# Side-chain edits in a nanobody against a Streptomyces repeat protein

The target was a WD40/YVTN/BNR-like repeat-containing protein from Streptomyces: MEDPLPRRHHRLPRPEEDPDLLLATTEAGVAKSTDGGQKFGDGSGQVLAFLSWPKEDALYGFDLAGGLHRSTDNGATWKKTGTVPGGQPQALTAVDANHILAATQNGVYESRDGGKTFTERLPISAGESH

The starting nanobody, numbered sequentially like the target, was: QVQLAETGGGLVQPGGARTLSCAASESIFRFNRMGWYRQAPGKPRELVAEIDDDGFINYGDSLKGRFTISRDNAANTVNLQMNNLAPEDTALYYCNAYRADILRAYDYWGQGTQVTVSS

The predicted pose of the binder on its target:
């Protein structure tokens, strides 16, 4: 009776500077395409569930255990920069290199220091239309 | 069977200090984010402190630097040092362990240990 666990195939083009460069999340790690998504390499390295790449120098990934990771080389390597409280990760939005919002099972958390510390935002009511 | 065991609770005077300890099996301890939550009567459960398996730490917003979390890898324990305790710190303190992979999440809770700060 268990629902299937989510499969993380999130494809994410690099903003503005290389439309042929895309990243995808896979169960084996982050995979890269350099031909506009025609082919992806094998996933490798850090397994991430969510990616957010709002700007060239602000590529973030959120792993299933709550770890927050950053890449400065277009996803080739990742460095863990912090951990997000709140249990199971549900979404990630990086507004810029320092401003991160992370949705979790137990709340929405915000960082304004690039993921080093987090504060809890007010819980979103179940009745919110958005 | 209990997979997380809290110790160190009890009665303490205002301004006092206390260390809570959470023992876990090696398999839970080694791969999990470990932490402490608390729940005072009539209030929601809140994060006190957590430390993941790579040593990254979060503290709850209301603690003001009075509490310190650490891992003791030799003892397979996560310890919470609480200083300058006040009546508002009176609560049931729970140990938590969290881990996930691409197949599922695992979320373990202890039964809690009571800390009571009284005049």
């Amino acid at each position: 009776m268990e629902d299937p666990l989510p499969r993380r195939h999130h494809r994410l083009p690099r903003p503005e500077e290389d439309p042929d460069l895309l990243l995808a999340t896979t169960e084996a790690g982050v995979a890269k395409s350099t031909d506009g998504g025609q082919k992806f390499g094998d996933g490798s390295g850090q397994v991430l569930a969510f990616l957010s790449w709002p700007k060239e120098d602000a590529l973030y990934g959120f792993d299933l255990a709550g770890g927050l990771h950053r890449s400065t080389d277009n996803g080739a390597t990742w460095k863990k920069t912090g951990t997000v409280p709140g249990g199971q990760p549900q979404a990630l939005t990086a507004v810029d290199a320092n401003h991160i919002l992370a949705a979790t099972q137990n709340g929405v958390y915000e960082s304004r220091d690039g993921g080093k510390t987090f504060t809890e935002r007010l819980p979103i009511s179940a009745g919110e239309s958005h | 069977q209990v997979q997380l065991a809290e110790t160190g609770g009890g009665l303490v005077q205002p301004g006092g200090a206390r260390t809570l300890s959470c023992a876990a099996s090696e398999s839970i301890f080694r791969f999990n984010r470990m932490g402490w939550y608390r729940q005072a009567p009539g209030k929601p459960r809140e994060l006190v402190a957590e430390i993941d398996d790579d040593g990254f730490i979060n503290y709850g917003d209301s603690l003001k630097g009075r509490f310190t979390i650490s891992r003791d890898n030799a003892a397979n324990t996560v310890n919470l040092q609480m200083n300058n305790l006040a009546p508002e710190d009176t609560a049931l303190y729970y140990c938590n362990a969290y881990r996930a992979d691409i197949l599922r999440a695992y979320d373990y809770w202890g039964q809690g240990t009571q800390v009571t700060v009284s005049s």

All structures and outcomes described here were predicted by computation, and none was measured.

Variant 1. Asn58Val in CDR2 and Leu103His in CDR3 gave a poorer predicted binder than the starting design, which remained the template, the best design so far. Asn58 had hydrogen-bonded to the backbone of target Thr83 and rested against Thr83 and Pro85, while Leu103 had only grazed target Leu5. The variant could not be placed reliably. A valine side chain cannot form that hydrogen bond, a plausible cost, although the edits were not separated.

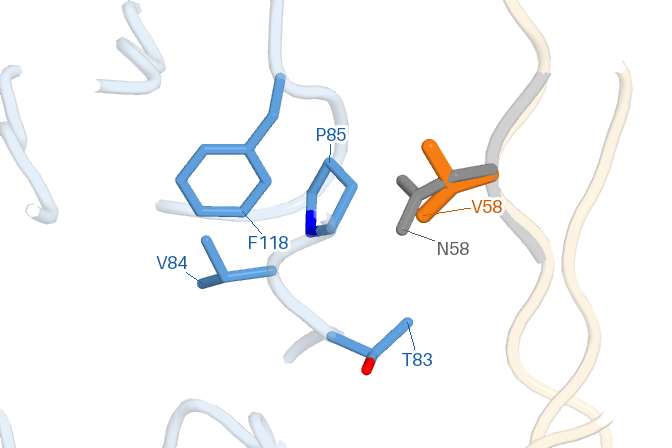
Asn58Val overlaid on the template's pose near target Thr83, Val84 and Pro85, with the old side chain gray, the new one orange and target residues blue. Throughout, dashed lines are the polar contacts of just the one model drawn; the text follows the consensus of the predictions, so the two can differ.

Variant 2. With Asp52Glu in CDR2 and Arg104Lys in CDR3, the nanobody was a poorer predicted binder. Asp52 had formed a salt bridge with target Lys80 and leaned on Thr83, whereas Arg104 had scarcely reached target Glu2 and Leu5. Both charges were preserved, yet no dependable pose emerged, suggesting that side-chain length or shape mattered at one or both positions.

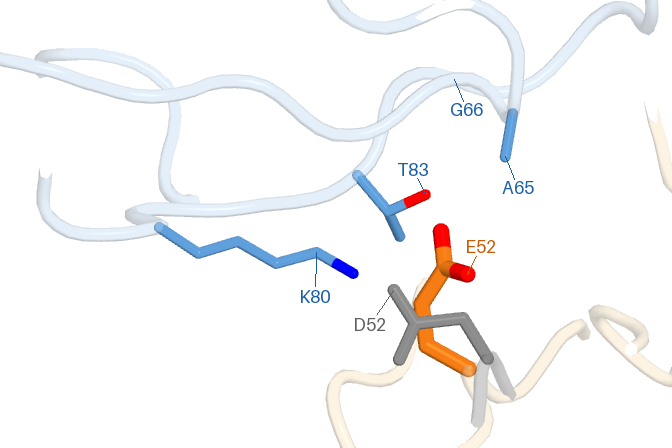
Asp52Glu overlaid on the template's pose near target Lys80 and Thr83.

Variant 3. Pairing Phe56Tyr in CDR2 with Ala105Asn in CDR3 produced a poorer predicted binder. Phe56 had lain along the target strand from Lys80 to Thr83, and Ala105 had made no lasting contact. The variant's position was uncertain. The added hydroxyl may have fitted badly against the strand, but the asparagine could also have been responsible.

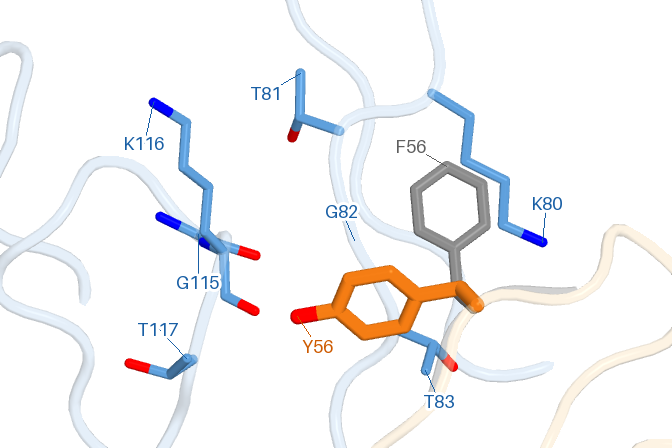
Phe56Tyr overlaid on the template's pose beside target Lys80 to Thr83 and Gly115 to Thr117.

Variant 4. Leu103Phe in CDR3 yielded a comparable predicted binder, and the template was kept. Leucine had only brushed target Leu5, and phenylalanine found no steady partner. A larger hydrophobic group helps mainly when it can be buried, and this peripheral position apparently offered little opportunity.

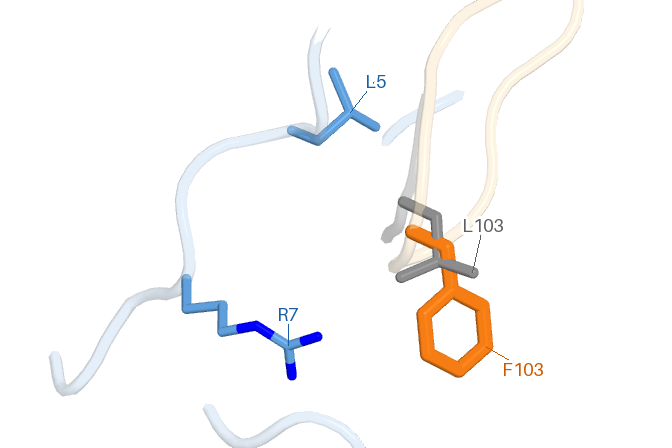
Leu103Phe near target Leu5 and Arg7.

Variant 5. Ile57Lys in CDR2 made a better predicted binder, which became the template. Isoleucine had made no persistent contact, and lysine only just reached target Thr83. Elsewhere, binder Asn32 in CDR1 gained packing against target Ala65. The lysine's own contact did not explain the improvement, which may have been indirect.

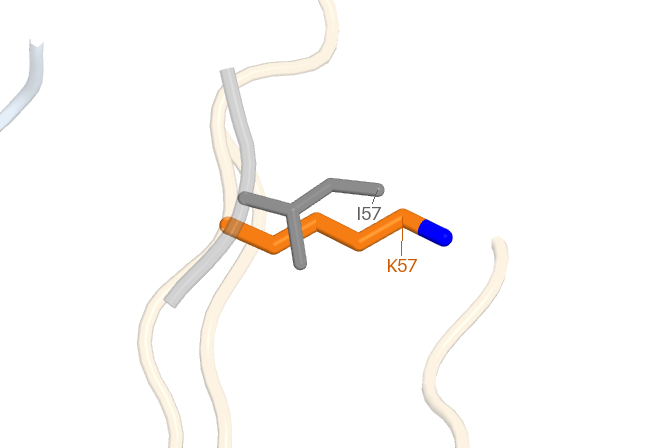
Ile57Lys, with no target residue close enough to be drawn.

Variant 6. Arg33Trp in CDR1 left a far poorer predicted binder, with no reliable placement. Arg33 had hydrogen-bonded to the backbone of target Ala65, Val84 and Gly87. Arginine carries several donors on a flexible chain, which suits scattered backbone carbonyls, and the rigid, bulky indole probably could not reproduce that arrangement.

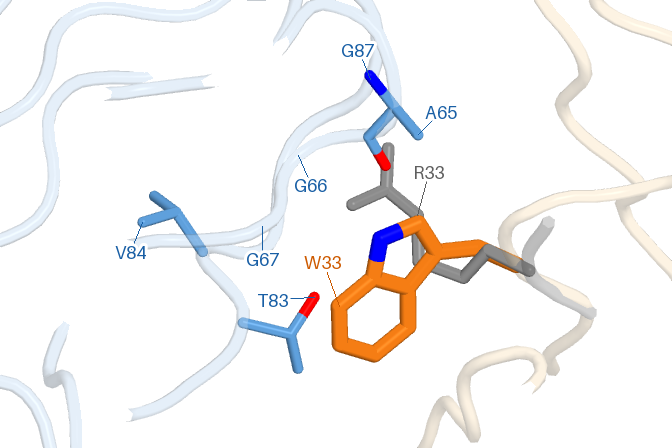
Arg33Trp overlaid on the template's pose near target Ala65, Val84 and Gly87.

Variant 7. A far poorer predicted binder resulted from Phe56Asn in CDR2. The phenyl ring had covered target Lys80, Thr81, Gly82 and Thr83, and without it the pose was ill defined. Glycine leaves a strand's backbone open to a flat ring, and the small, polar asparagine presumably covered too little of this surface.

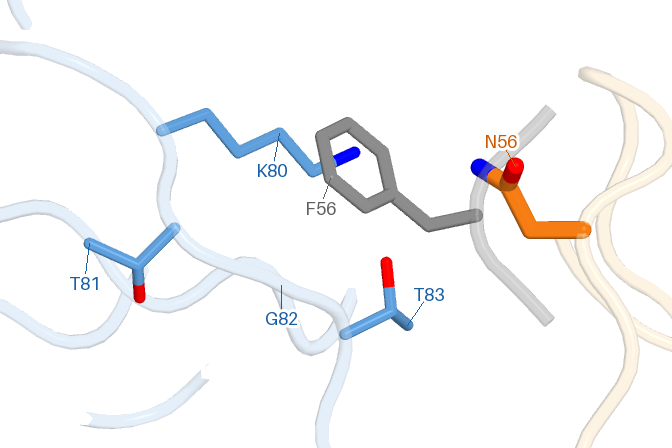
Phe56Asn beside target Lys80, Thr81, Gly82 and Thr83.

Variant 8. The CDR3 edit Ala100Arg gave a much poorer predicted binder. The alanine had sat against target Leu64, a close nonpolar contact suited to a methyl group. No convincing pose was found with arginine, whose long, charged side chain probably lacked room there.

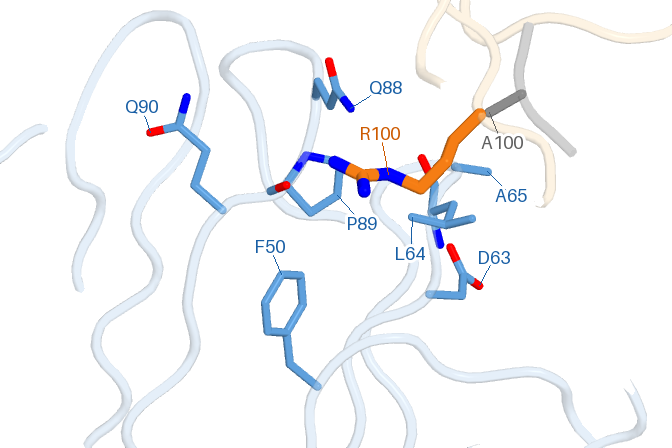
Ala100Arg overlaid on the template's pose near target Asp63, Leu64, Ala65 and Gln88.

Variant 9. Together, Asn58Asp in CDR2 and Asp101Tyr in CDR3 made a far poorer predicted binder. Asn58 had hydrogen-bonded to the backbone of target Thr83 and contacted Pro85, while Asp101 had lightly touched target Leu64. The variant had no settled pose. Aspartate lacks asparagine's amide donor and would be a poor partner for a backbone carbonyl, but the tyrosine's share of the loss remained unknown.

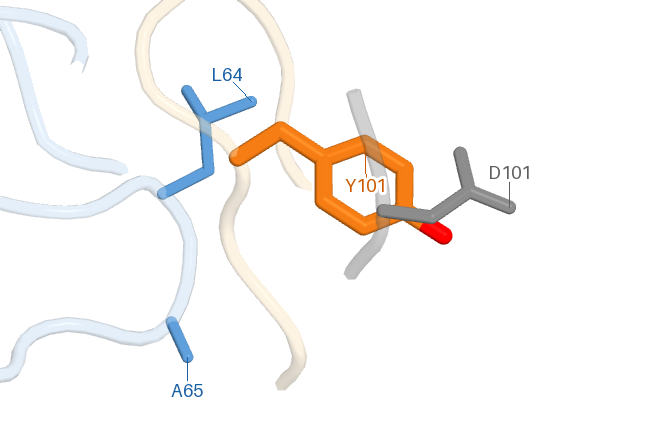
Asp101Tyr overlaid on the template's pose near target Leu64 and Ala65.

Variant 10. With Ile102Arg in CDR3, the design was a better predicted binder and became the template, retaining Lys57. Isoleucine had rested against target Glu27, whereas arginine hydrogen-bonded to that residue's backbone. A polar, positive side chain plausibly suited this acidic loop, although no salt bridge appeared. Binder Arg33 also gained packing on target Pro85. In the framework, Tyr37 gained a hydrogen bond to the backbone of target Gly86, and Leu47 met target Tyr109.

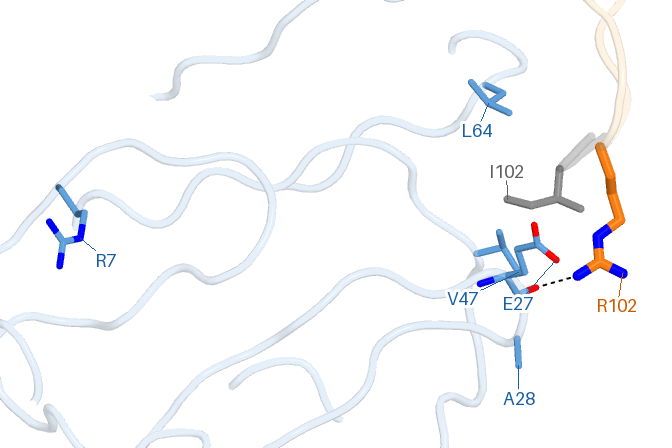
Ile102Arg near target Glu27, Ala28, Val47 and Leu64.

Variant 11. Arg33Lys in CDR1 produced a far poorer predicted binder. In the template, Arg33 had hydrogen-bonded to the backbone of target Val84 and Gly87 and lain against Pro85. The lysine variant could not be positioned with confidence. Positive charge alone was evidently insufficient in these surroundings, perhaps because lysine is shorter and concentrates its donors on a single nitrogen.

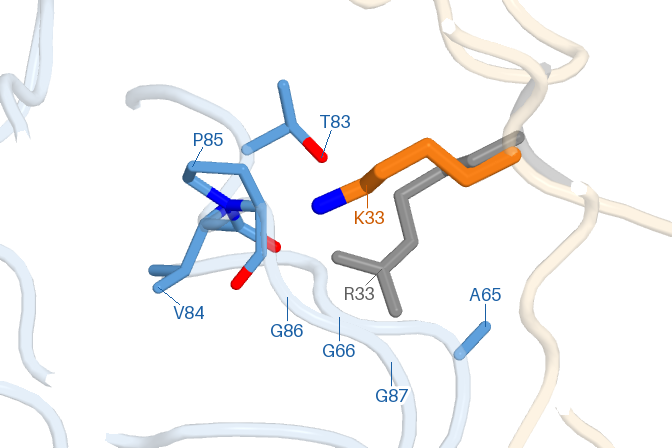
Arg33Lys overlaid on the template's pose near target Ala65 and Thr83 to Gly87.

Variant 12. After Asp54Val in CDR2, the nanobody was a much poorer predicted binder. Asp54 had formed a salt bridge with target Lys80, which valine cannot do, and the pose became uncertain. The neighbouring binder Asp52 was still present, so it apparently could not stand in for the missing carboxylate.

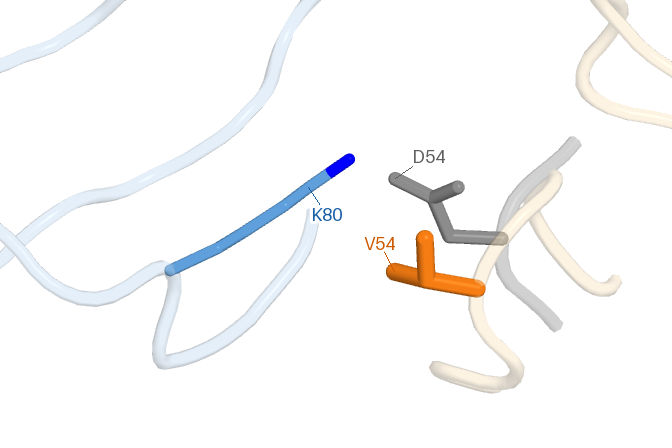
Asp54Val beside target Lys80.

Variant 13. Arg102Thr in CDR3 gave a poorer predicted binder. The hydrogen bond to the backbone of target Glu27 disappeared, and threonine merely skimmed target Val47 and Leu64. The contacts that binder Arg33, Tyr37 and Leu47 had gained in variant 10 also vanished. Their arrival and departure with Arg102 suggested that its reach influenced how the whole nanobody was seated.

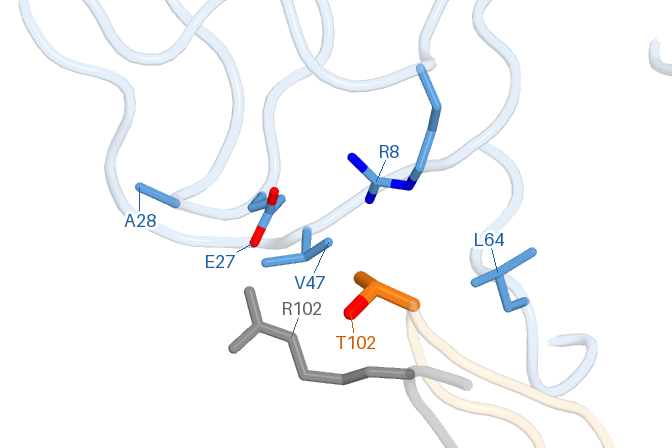
Arg102Thr near target Glu27, Val47 and Leu64.

Variant 14. Combining Arg33Leu in CDR1 with Phe56Leu in CDR2 resulted in a poorer predicted binder. The pose changed: Leu33 lay loosely by target Asn98, Arg112 and Asp113, and Leu56 met target Arg70 instead of the Lys80 to Thr83 strand. Losing the arginine's backbone hydrogen bonds, the flat ring, or both may have released the nanobody from its former site.

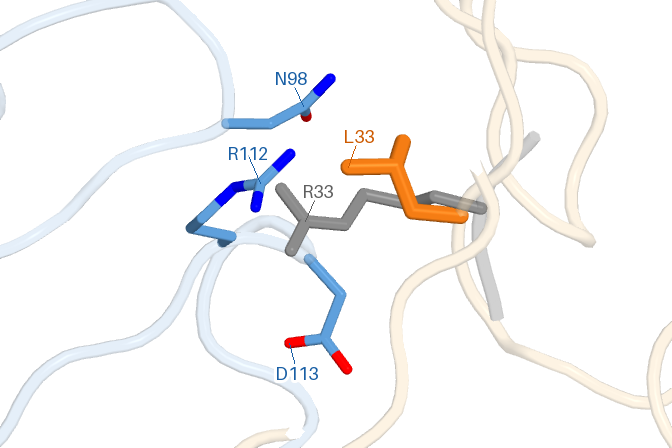
Arg33Leu near target Asn98, Arg112 and Asp113, with the template overlaid on the variant's pose.

Variant 15. Phe56Val in CDR2 made a far poorer predicted binder. The ring had spanned target Lys80 to Thr83, and the short, branched valine supported no clear pose. Taken with the asparagine variant, this implied that the strand called for a broad side chain, and that hydrophobicity alone was not enough.

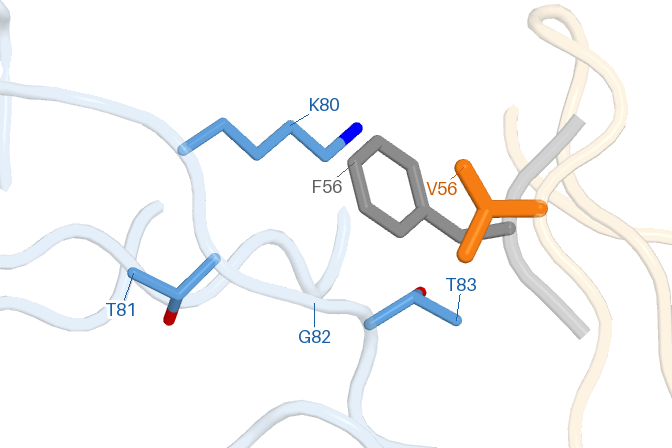
Phe56Val overlaid on the template's pose beside target Lys80 to Thr83.

Variant 16. The CDR1 edit Arg33Asn yielded a much poorer predicted binder. The arginine's contacts with target Val84, Pro85 and Gly87 were lost, and in a different pose Asn33 lay against target His10. Asparagine can donate hydrogen bonds, but it is uncharged and was probably too short to reach the original backbone partners.

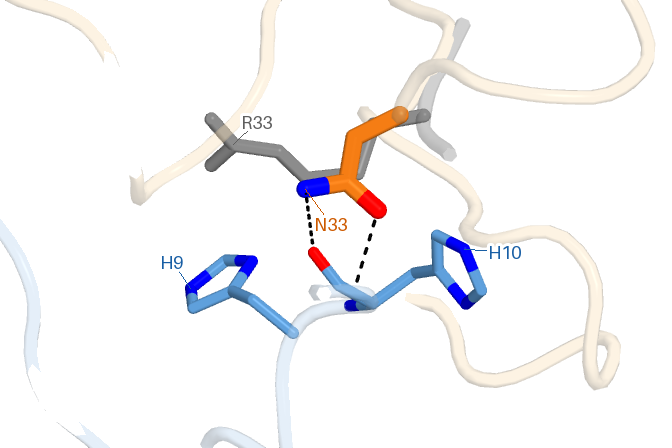
Arg33Asn near target His9 and His10, with the template overlaid on the variant's pose.

Variant 17. Arg33Lys in CDR1 with Tyr98Ile in CDR3 gave a better predicted binder, which became the template. Lys33 kept the hydrogen bond to the backbone of target Val84, gave up Pro85 and Gly87, and bonded to Thr83 and the backbone of Ala65. Ile98 retained packing on target Ala65 and Gly87 but lost the tyrosine's contact with Gln88 and its hydrogen bond to the Leu64 backbone. Binder Asp53 gained a salt bridge with target Lys80, and the backbone of binder Ala105 bonded to target Gln88. In exchange, binder Leu47 lost target Tyr109 and Glu120, and binder Asp52 lost a hydrogen bond to target Thr83. Arg33Lys alone had fared far worse on the same template, so Tyr98Ile changed its effect, perhaps by making room for the shorter lysine to approach the target. Isoleucine was never tried alongside Arg33.

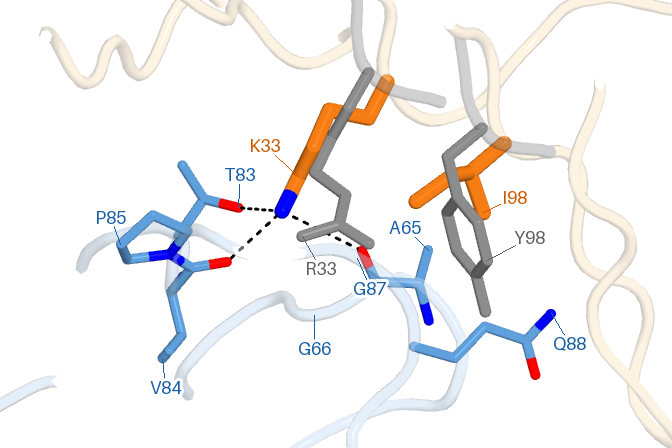
Arg33Lys and Tyr98Ile near target Ala65, Thr83, Val84, Gly87 and Gln88.

The best design overall was variant 17, carrying Arg33Lys, Ile57Lys, Tyr98Ile and Ile102Arg. It was a far better predicted binder than the start, although its interface was modelled with only moderate confidence.

Its sequence was: QVQLAETGGGLVQPGGARTLSCAASESIFRFNKMGWYRQAPGKPRELVAEIDDDGFKNYGDSLKGRFTISRDNAANTVNLQMNNLAPEDTALYYCNAIRADRLRAYDYWGQGTQVTVSS

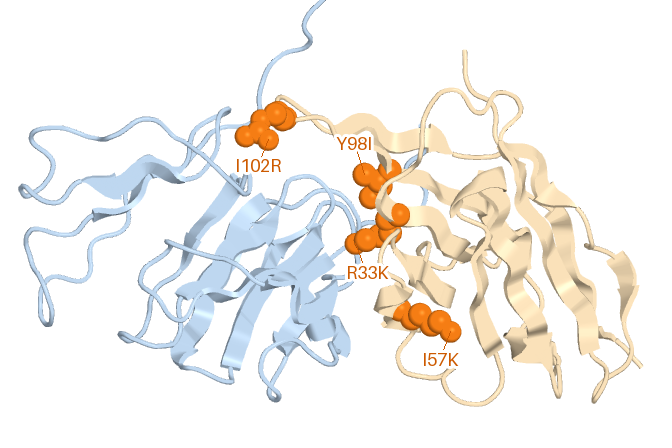
The final complex, with the target pale blue, the binder pale orange and side chains that differ from the start as orange spheres.

The predictions favored a CDR2 matched to the target stretch from Lys80 to Pro85. Binder aspartates 52, 53 and 54 gathered around target Lys80, Phe56 laid its ring along the strand, and Asn58 offered an amide to the backbone of target Thr83. Lysine was preferred to isoleucine at binder position 57, for no clear structural reason.

Against the target's loops, the predictions favored a long, positive hydrogen-bond donor at binder position 33, chosen together with position 98: arginine with tyrosine or, better, lysine with isoleucine. In CDR3 they favored the small Ala100 against target Leu64 and the long Arg102 reaching the backbone of target Glu27 and Ala28.

They disfavored shrinking binder Phe56, replacing Asp54 with a nonpolar residue, placing charged bulk at position 100, shortening Arg102, and putting a short or aromatic side chain at position 33. Even a conservative edit could sharply weaken predicted binding, and its effect could reverse when another interface residue changed with it.